Mutations in a minibinder designed against acetylglutamate kinase

The target is acetylglutamate kinase from Bacteroidota, with the sequence: MKKLTIVKVGGKVIDEASALNAFLKSFSTLEGEKILIHGGGKIASDFGKKLGVEPKMIDGRRITDAETIDLVTMVYGGLVSKRIVSKLQALKVNAIGLTGADANVIPATKRPIGAIDYGFVGDVKPENINTEILKKLIDSGLIPVLAPLTHDGEGHMLNTNADTIAASVAAALAQQFEVKLIYCFEQPGVLSDFENKLVISEIKRAEVAGLKESGVINEGMLPKMDCALLALTHGAKSVRIGSFENLSALANDQSGTLISN

The starting binder has the sequence: MKDYFKIFYDNEVVYIYAKSKNKKILKLLKEFAKKLGLPFTDGTIMGSILRDFTESEIKLAKKIQKEIGNKEEIVL

A model of the two together, with the target as the first chain:
């Protein structure tokens, strides 16, 4: 099977031009087939203020109402996606920017209304991802750049967690590719010792509960761990978490935290 | 180690990393951790939350950043 590197990036990289330029230069040097998934950053909130789109919060959590889904579609699927694509083209990487709606690549279902109605938020299943079109794009020499947006097949765009998209795409393509999944954020990995910046080299599935009890992993990190384990369960070769500044080392198994069964 | 205060946002998660030995800053960090519902152990916050900060949390974060004097740290 061909090797495929799937990289998810967000946060500071999306919001800061110098960080984005440096990250994309590193991404362009990765050998072989690759996919980039990006988060939305804070740009959508800034544009929301300028456009008079009021943020809606229930119990401290953001709601994606009709105005908000239009806003994030313009920002994530337009501005951020095409900014990344144009910069990659300047680096001679033949990128194609896609939402999950484009070529029906990532269909989703609107999250059911439970205690909270999150609005236009999508849930993704790996078996529903259209891997045939992704493979055709890759085989044509294109580098997919996936925005954190999906669709319900009923004409509605859905805001969808970028870590979930990355894990689901990795899970879906693991049957056709030898997949490495890399989650980039602003720490060199999962830290066991903050004062000395000591990175845990490997976290096994069985260790996650103990790390939660000790406080090394807390509520905000658990969804990212769940995503990593989902990808591994579906046959991804490896999942790593580390610094967006160390992408080449992460891709070469020389940095970050390896997540394993 | 120097006083440290870094807050960053990734994929709807807010990550908080802070440490100090300074008594004034320690009082502020203890209050901050309590507001966030995060552990505060040995002068350290190492945590994450699945929500945005409230206005009072933002004000306290800005106060901590000013007291530490490290403008290289990003505060939400």
């Amino acid at each position: 099977m061909k090797k495929l590197t799937i990289v998810k990036v967000g946060g500071k990289v999306i919001d800061e031009a110098s960080a984005l330029n440096a990250f994309l230069k590193s991404f362009s040097t990765l050998e072989g087939e690759k996919i980039l998934i990006h988060g939305g950053g804070k740009i959508a909130s800034d544009f929301g203020k300028k456009l008079g789109v009021e943020p809606k919060m229930i119990d401290g959590r953001r709601i994606t109402d009709a105005e908000t889904i239009d806003l994030v579609t313009m920002v994530y699927g337009g501005l951020v996606s095409k900014r990344i694509v144009s910069k990659l083209q300047a680096l001679k990487v033949n990128a194609i920017g896609l939402t999950g709606a484009d070529a029906n690549v990532i269909p989703a279902t609107k999250r059911p209304i439970g205690a909270i109605d999150y609005g236009f938020v999508g849930d993704v299943k790996p078996e529903n991802i259209n891997t045939e079109i992704l493979k055709k794009l890759i085989d044509s020499g294109l580098i997919p750049v996936l925005a954190p947006l999906t669709h319900d097949g009923e004409g509605h765009m859905l805001n969808t967690n970028a870590d979930t998209i990355a894990a689901s795409v990795a899970a879906a393509l693991a049957q056709q590719f030898e997949v490495k999944l890399i989650y980039c954020f602003e720490q060199p990995g999962v830290l066991s010792d903050f004062e000395n910046k000591l990175v845990i080299s490997e976290i096994k599935r069985a260790e996650v509960a103990g790390l939660k009890e000790s406080g090394v992993i807390n509520e905000g990190m658990l969804p990212k761990m769940d995503c990593a384990l989902l990808a591994l369960t579906h046959g991804a070769k490896s999942v790593r978490i580390g610094s967006f500044e160390n992408l080449s080392a992460l891709a070469n198994d020389q940095s970050g935290t390896l997540i394993s069964n | 180690m120097k006083d440290y205060f870094k807050i960053f946002y990734d994929n709807e998660v807010v990550y908080i990393y802070a440490k100090s030995k300074n008594k004034k800053i320690l009082k502020l960090l203890k209050e901050f951790a309590k507001k966030l519902g995060l552990p505060f152990t040995d002068g350290t916050i190492m945590g994450s939350i699945l929500r945005d900060f409230t206005e009072s949390e933002i004000k306290l974060a800005k106060k901590i950043q000013k007291e530490i004097g490290n403008k290289e740290e990003i505060v939400l």

All structures and binding outcomes described here are computational predictions, and none has been measured.

The first candidate carries Y15W in the binder's second strand, and its predicted effect is favorable for binding. The tyrosine rests against target F185, while the tryptophan also reaches target G220, M221 and K224. The larger ring probably covers more of this partly nonpolar surface. The candidate becomes the incumbent, the best design so far.

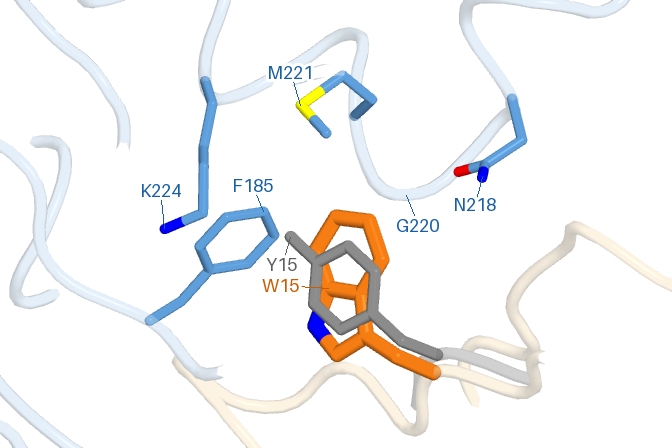
Y15W near target F185, G220, M221 and K224, with the old side chain gray, the new one orange and target residues blue. These views use one predicted model apiece and draw its polar contacts as dashes; some don't hold up in repeat predictions, and the text doesn't count them.

For Y17R, in the same strand, the predicted binding outcome against the incumbent is a large loss. The tyrosine lies against target Q187, L191 and F194, whereas the arginine variant cannot be placed reliably. A flexible, charged side chain seems a poor substitute for a ring on this largely hydrophobic patch.

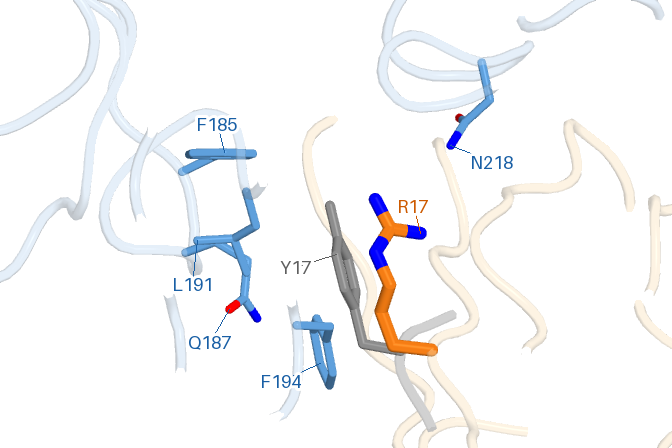
Y17R beside target F185, Q187, L191 and F194.

Upon F8W, in the first strand, the complex is predicted to form far less readily. The phenylalanine fits against target F185, E186 and Q187, and no dependable binding mode emerges with tryptophan. The site may have no room for a larger ring.

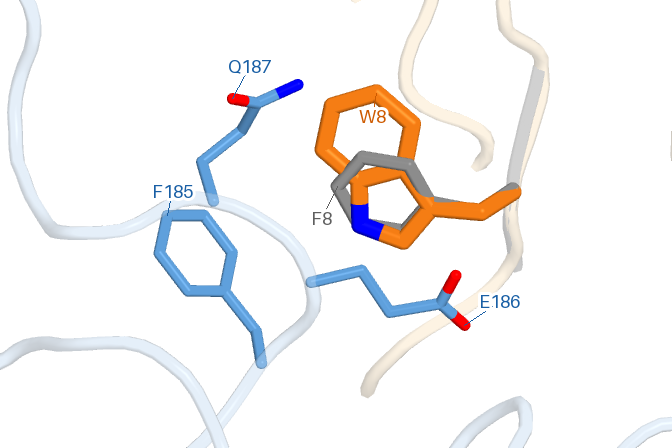
F8W, laid onto the earlier design's pose, with target F185, E186 and Q187.

The binder with I7V, T44S and V75D is expected to match the incumbent. Position 7, in the first strand, makes no lasting target contact in either form. In the third strand, S44 gives up the threonine's contact with target F194, while loop residue 75 stays against target K42. The mutations are jointly tolerated but are not kept.

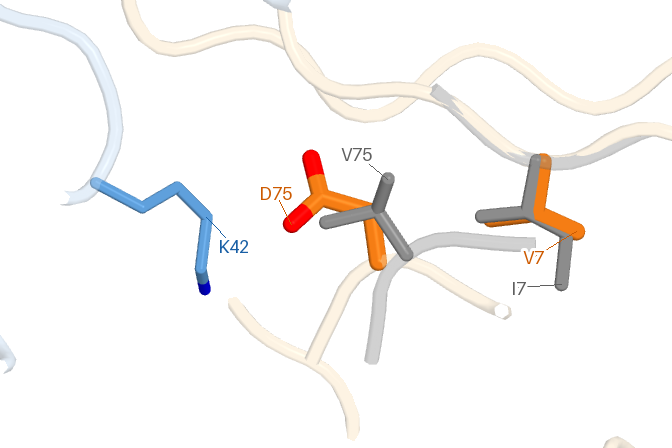
V75D and I7V, with target K42.

For F8Y, E12D and L50T together, the predicted verdict is strongly unfavorable, and the binder's placement becomes uncertain. Of the loop residues, E12 had no persistent contact and L50 only grazed target G60 and G220. F8Y adds a hydroxyl to the ring beside target F185, E186 and Q187. Crowding there would agree with F8W, but the mutations cannot be separated.

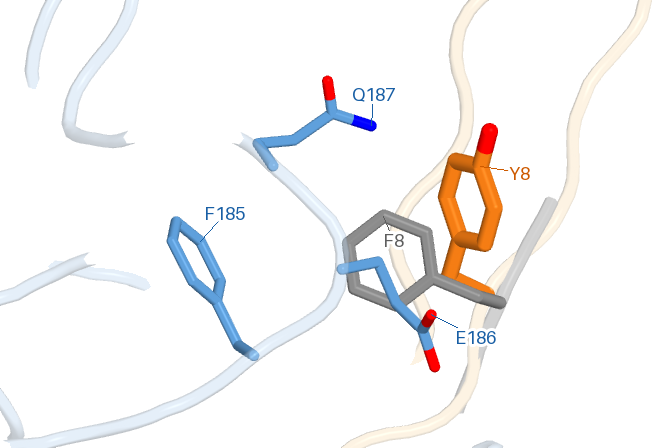
F8Y with target F185, E186 and Q187.

The next candidate carries the loop mutation R51F, whose computed effect is highly unfavorable for binding. No credible complex is obtained, although the arginine has no stable target contact in the incumbent. The contacts do not explain this result.

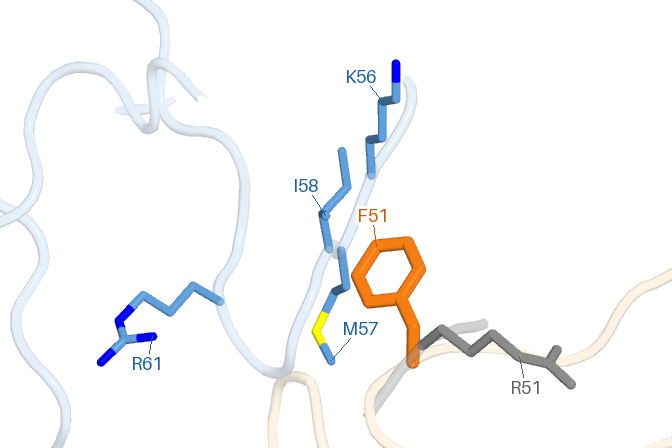
R51F, laid onto the earlier design's pose, with target K56, M57, I58 and R61.

For D52L, in the same loop, the modelled outcome is a large loss, with no well-defined complex. The aspartate only brushes target M57 in the incumbent, but forms a salt bridge with target R62 in the starting design. Removing a negative charge near that arginine may be the cost.

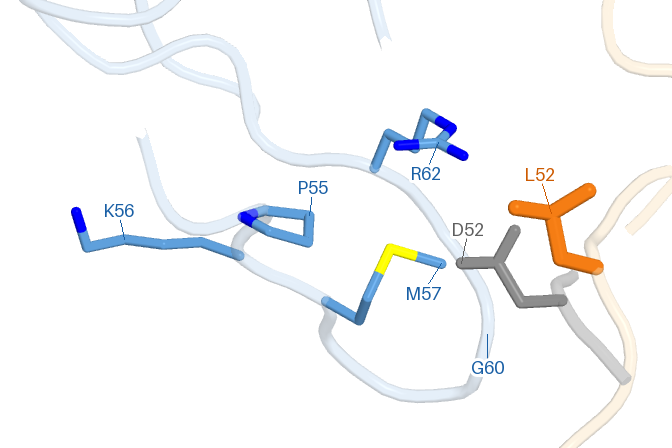
D52L with target K56, M57, G60 and R62.

Upon N11D, L50F and V75D, all in loops, the complex is predicted to form more readily. N11 hydrogen-bonds to target N161, A162 and D163, and D11 trades these bonds for a salt bridge with target K8, despite lying near the like-charged D163. F50 lightly touches target M57 and G60. D75 leaves target K42 and approaches the acidic E16 and E186, while binder Y9 gains contacts with target G11, K12 and D15. The new salt bridge may help, but no mutation is isolated. All three pass into the new incumbent.

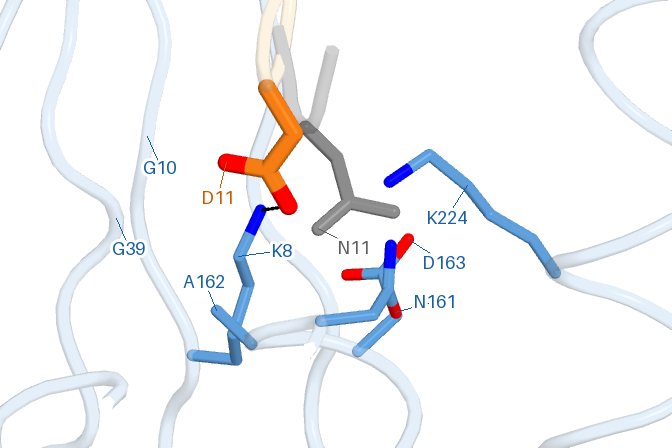
N11D with target K8, N161, A162 and D163.

The binder with I16F, in the second strand, is predicted to underperform the incumbent by a wide margin. The isoleucine scarcely meets target N218, yet the variant has no reliable placement. Because neighboring strand residues usually point in opposite directions, the ring may be disrupting the binder's own core behind W15 and Y17.

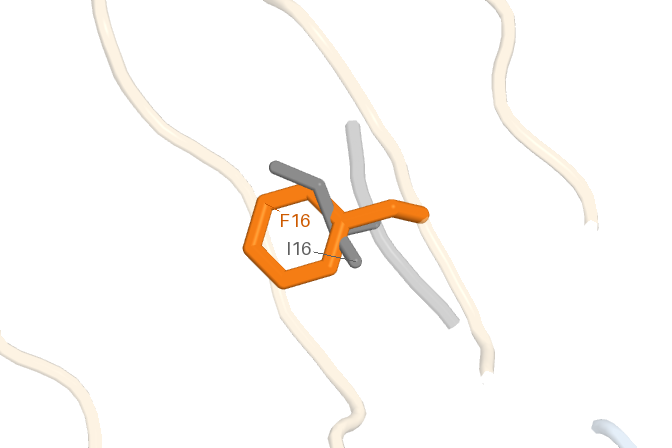
I16F, with no target residue close enough to be drawn.

For the loop mutation E73H, the computed verdict is neutral. The glutamate forms a salt bridge with target K12 but also sits near target E16, and the histidine keeps neither interaction. Attraction and repulsion may roughly cancel here. E73 is retained.

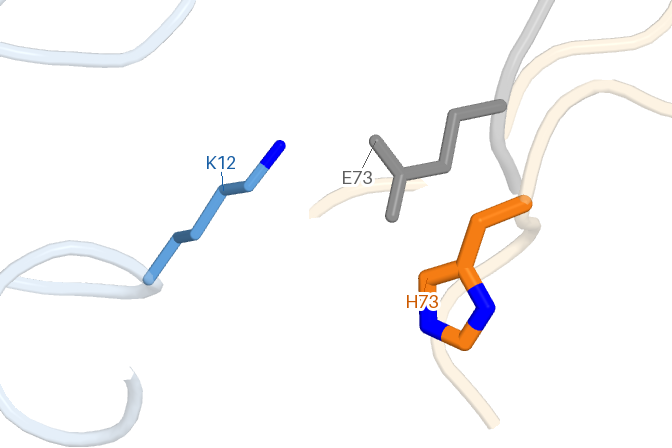
E73H with target K12.

G47I alters the third strand, and its predicted effect is strongly unfavorable for binding. The glycine backbone hydrogen-bonds to target N218, while the isoleucine makes no sustained contact. Binder T44 and M46 also lose target F194, suggesting that a bulky side chain displaces this stretch of strand.

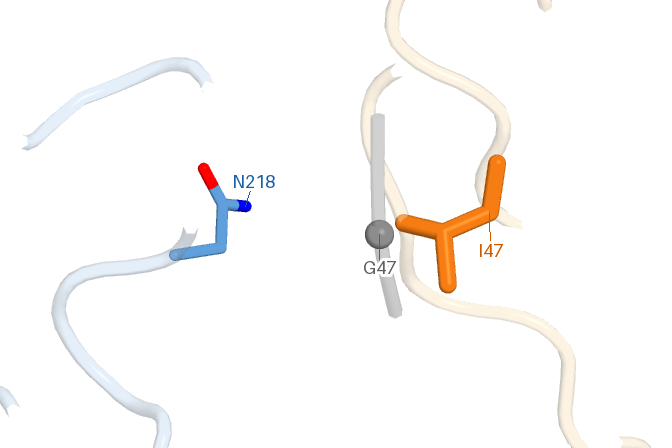
G47I with target N218.

For G47P, the predicted outcome against the incumbent is a large loss. Proline only skims target N218, and the same hydrogen bond and F194 contacts disappear. Proline restricts the backbone and lacks an amide hydrogen. Both substitutions suggest that this position needs glycine's small size or flexibility.

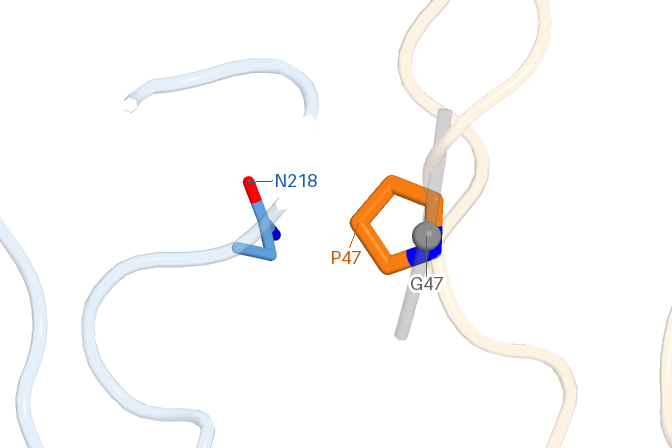
G47P with target N218.

Upon M46N, also in the third strand, the complex is expected to form more readily. The methionine lies against target F194, V216, I217 and N218, whereas the asparagine hydrogen-bonds to N218 and the backbone of target G215. A short amide appears to suit the polar groups of this target loop better than a long nonpolar chain. This candidate becomes the incumbent.

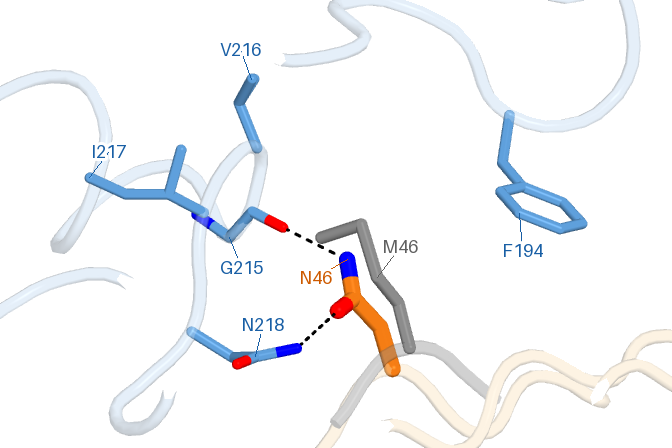
M46N with target F194, G215, V216, I217 and N218.

The binder with K19D, D75E and L76Y is predicted to underperform the incumbent. In the second strand, D19 touches target F194 but brings a negative charge close to target E195. At the C-terminus, E75 loses the salt bridge that D75 now makes with target K12 and lies near target E16, while Y76 preserves a backbone hydrogen bond to target K42. Poorer charge pairing is a plausible cause, though the individual contributions are unknown.

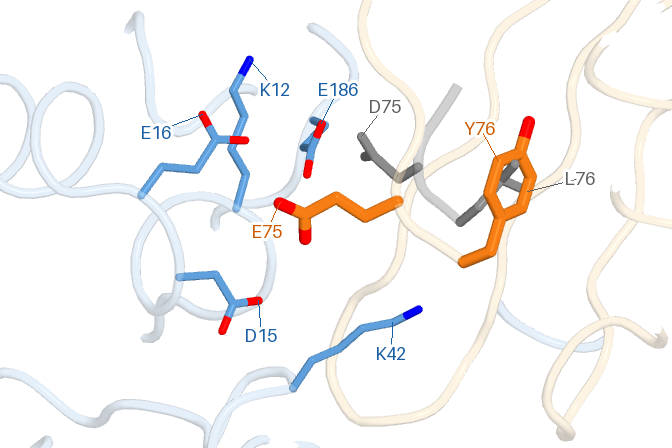
D75E and L76Y with target K12, D15, E16, K42 and E186.

For L26Q, in the first helix, the modelled verdict is neutral. Neither side chain engages the target, which fits the lack of effect, although the bond between binder G47 and target N218 lapses. The incumbent stands.

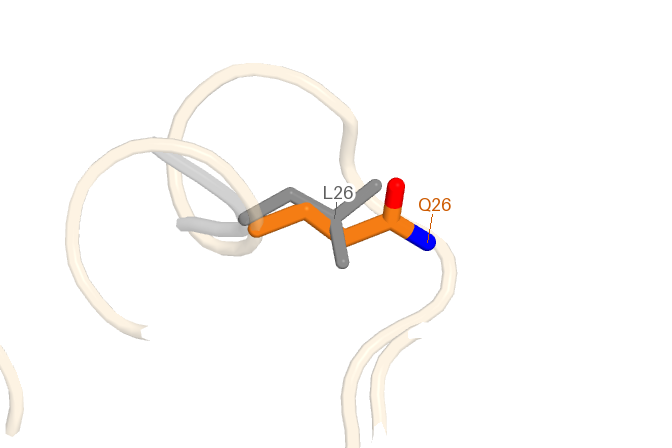
L26Q, with no target residue close enough to be drawn.

Y9S shortens a first-strand side chain, and its predicted effect is neutral for binding. The tyrosine contacts target G11 and K42 and hydrogen-bonds to target D15, and the serine does none of this. These contacts may be dispensable, or a new salt bridge between binder D75 and target K42 may compensate. Y9 is retained.

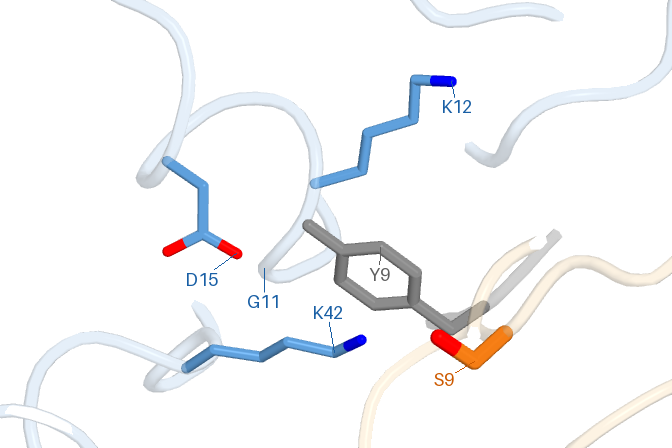
Y9S with target G11, K12, D15 and K42.

For D11N, V13H and D75Q, the predicted binding outcome is a large loss. N11 recovers its hydrogen bonds to target N161, A162 and D163 but gives up the salt bridge with target K8. In the second strand, H13 only brushes target G220, against which the valine sat closely. Q75 exchanges the salt bridge with target K12 for a hydrogen bond to target E186. The lost charge pairs may matter, but so may the bulkier histidine.

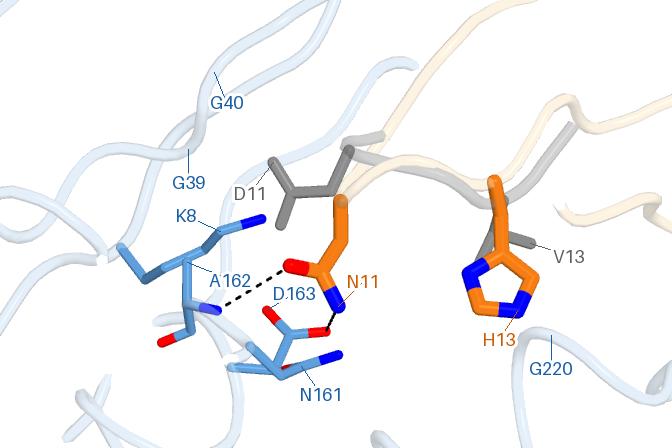
D11N and V13H with target K8, N161, A162, D163 and G220.

The best design overall is the M46N candidate, which also carries N11D, Y15W, L50F and V75D. It has a confidently modelled interface and is predicted to bind far better than the starting design.

Its sequence is: MKDYFKIFYDDEVVWIYAKSKNKKILKLLKEFAKKLGLPFTDGTINGSIFRDFTESEIKLAKKIQKEIGNKEEIDL

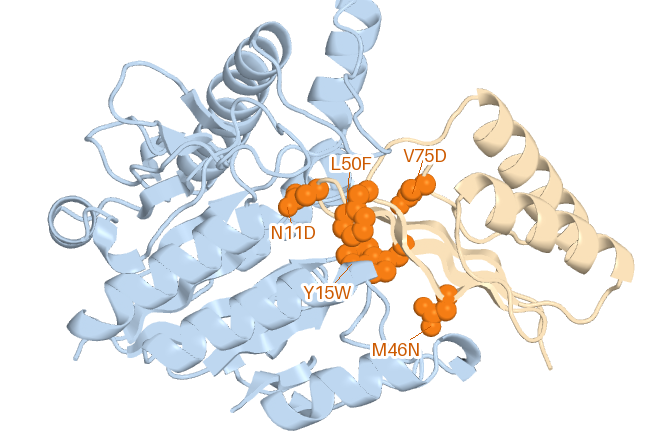
The final complex, with the target pale blue, the binder pale orange and side chains that differ from the start as orange spheres.

The predictions favor a binder that lays aromatic side chains across target F185 and F194 and the nearby G220 and M221. Position 15 does better with tryptophan than tyrosine, position 8 with phenylalanine than tryptophan, and position 17 with tyrosine than arginine. Along the target loop from G215 to N218, they favor a hydrogen-bonding asparagine at binder position 46 followed by glycine at 47, with S48 also bonding to N218.

Acidic residues complete the modelled interface: binder D10 and D11 pair with target K8, D10 also with K224, D52 with R62 and D75 with K12. Support for these pairs is less direct, since D10 is never varied and positions 11 and 75 change only in combination. Positions 9, 26 and 73 tolerate the substitutions tried. The predictions argue against isoleucine or proline at 47, phenylalanine at 16 or 51 and leucine at 52, and the last three show that a residue with little target contact is not necessarily free to change.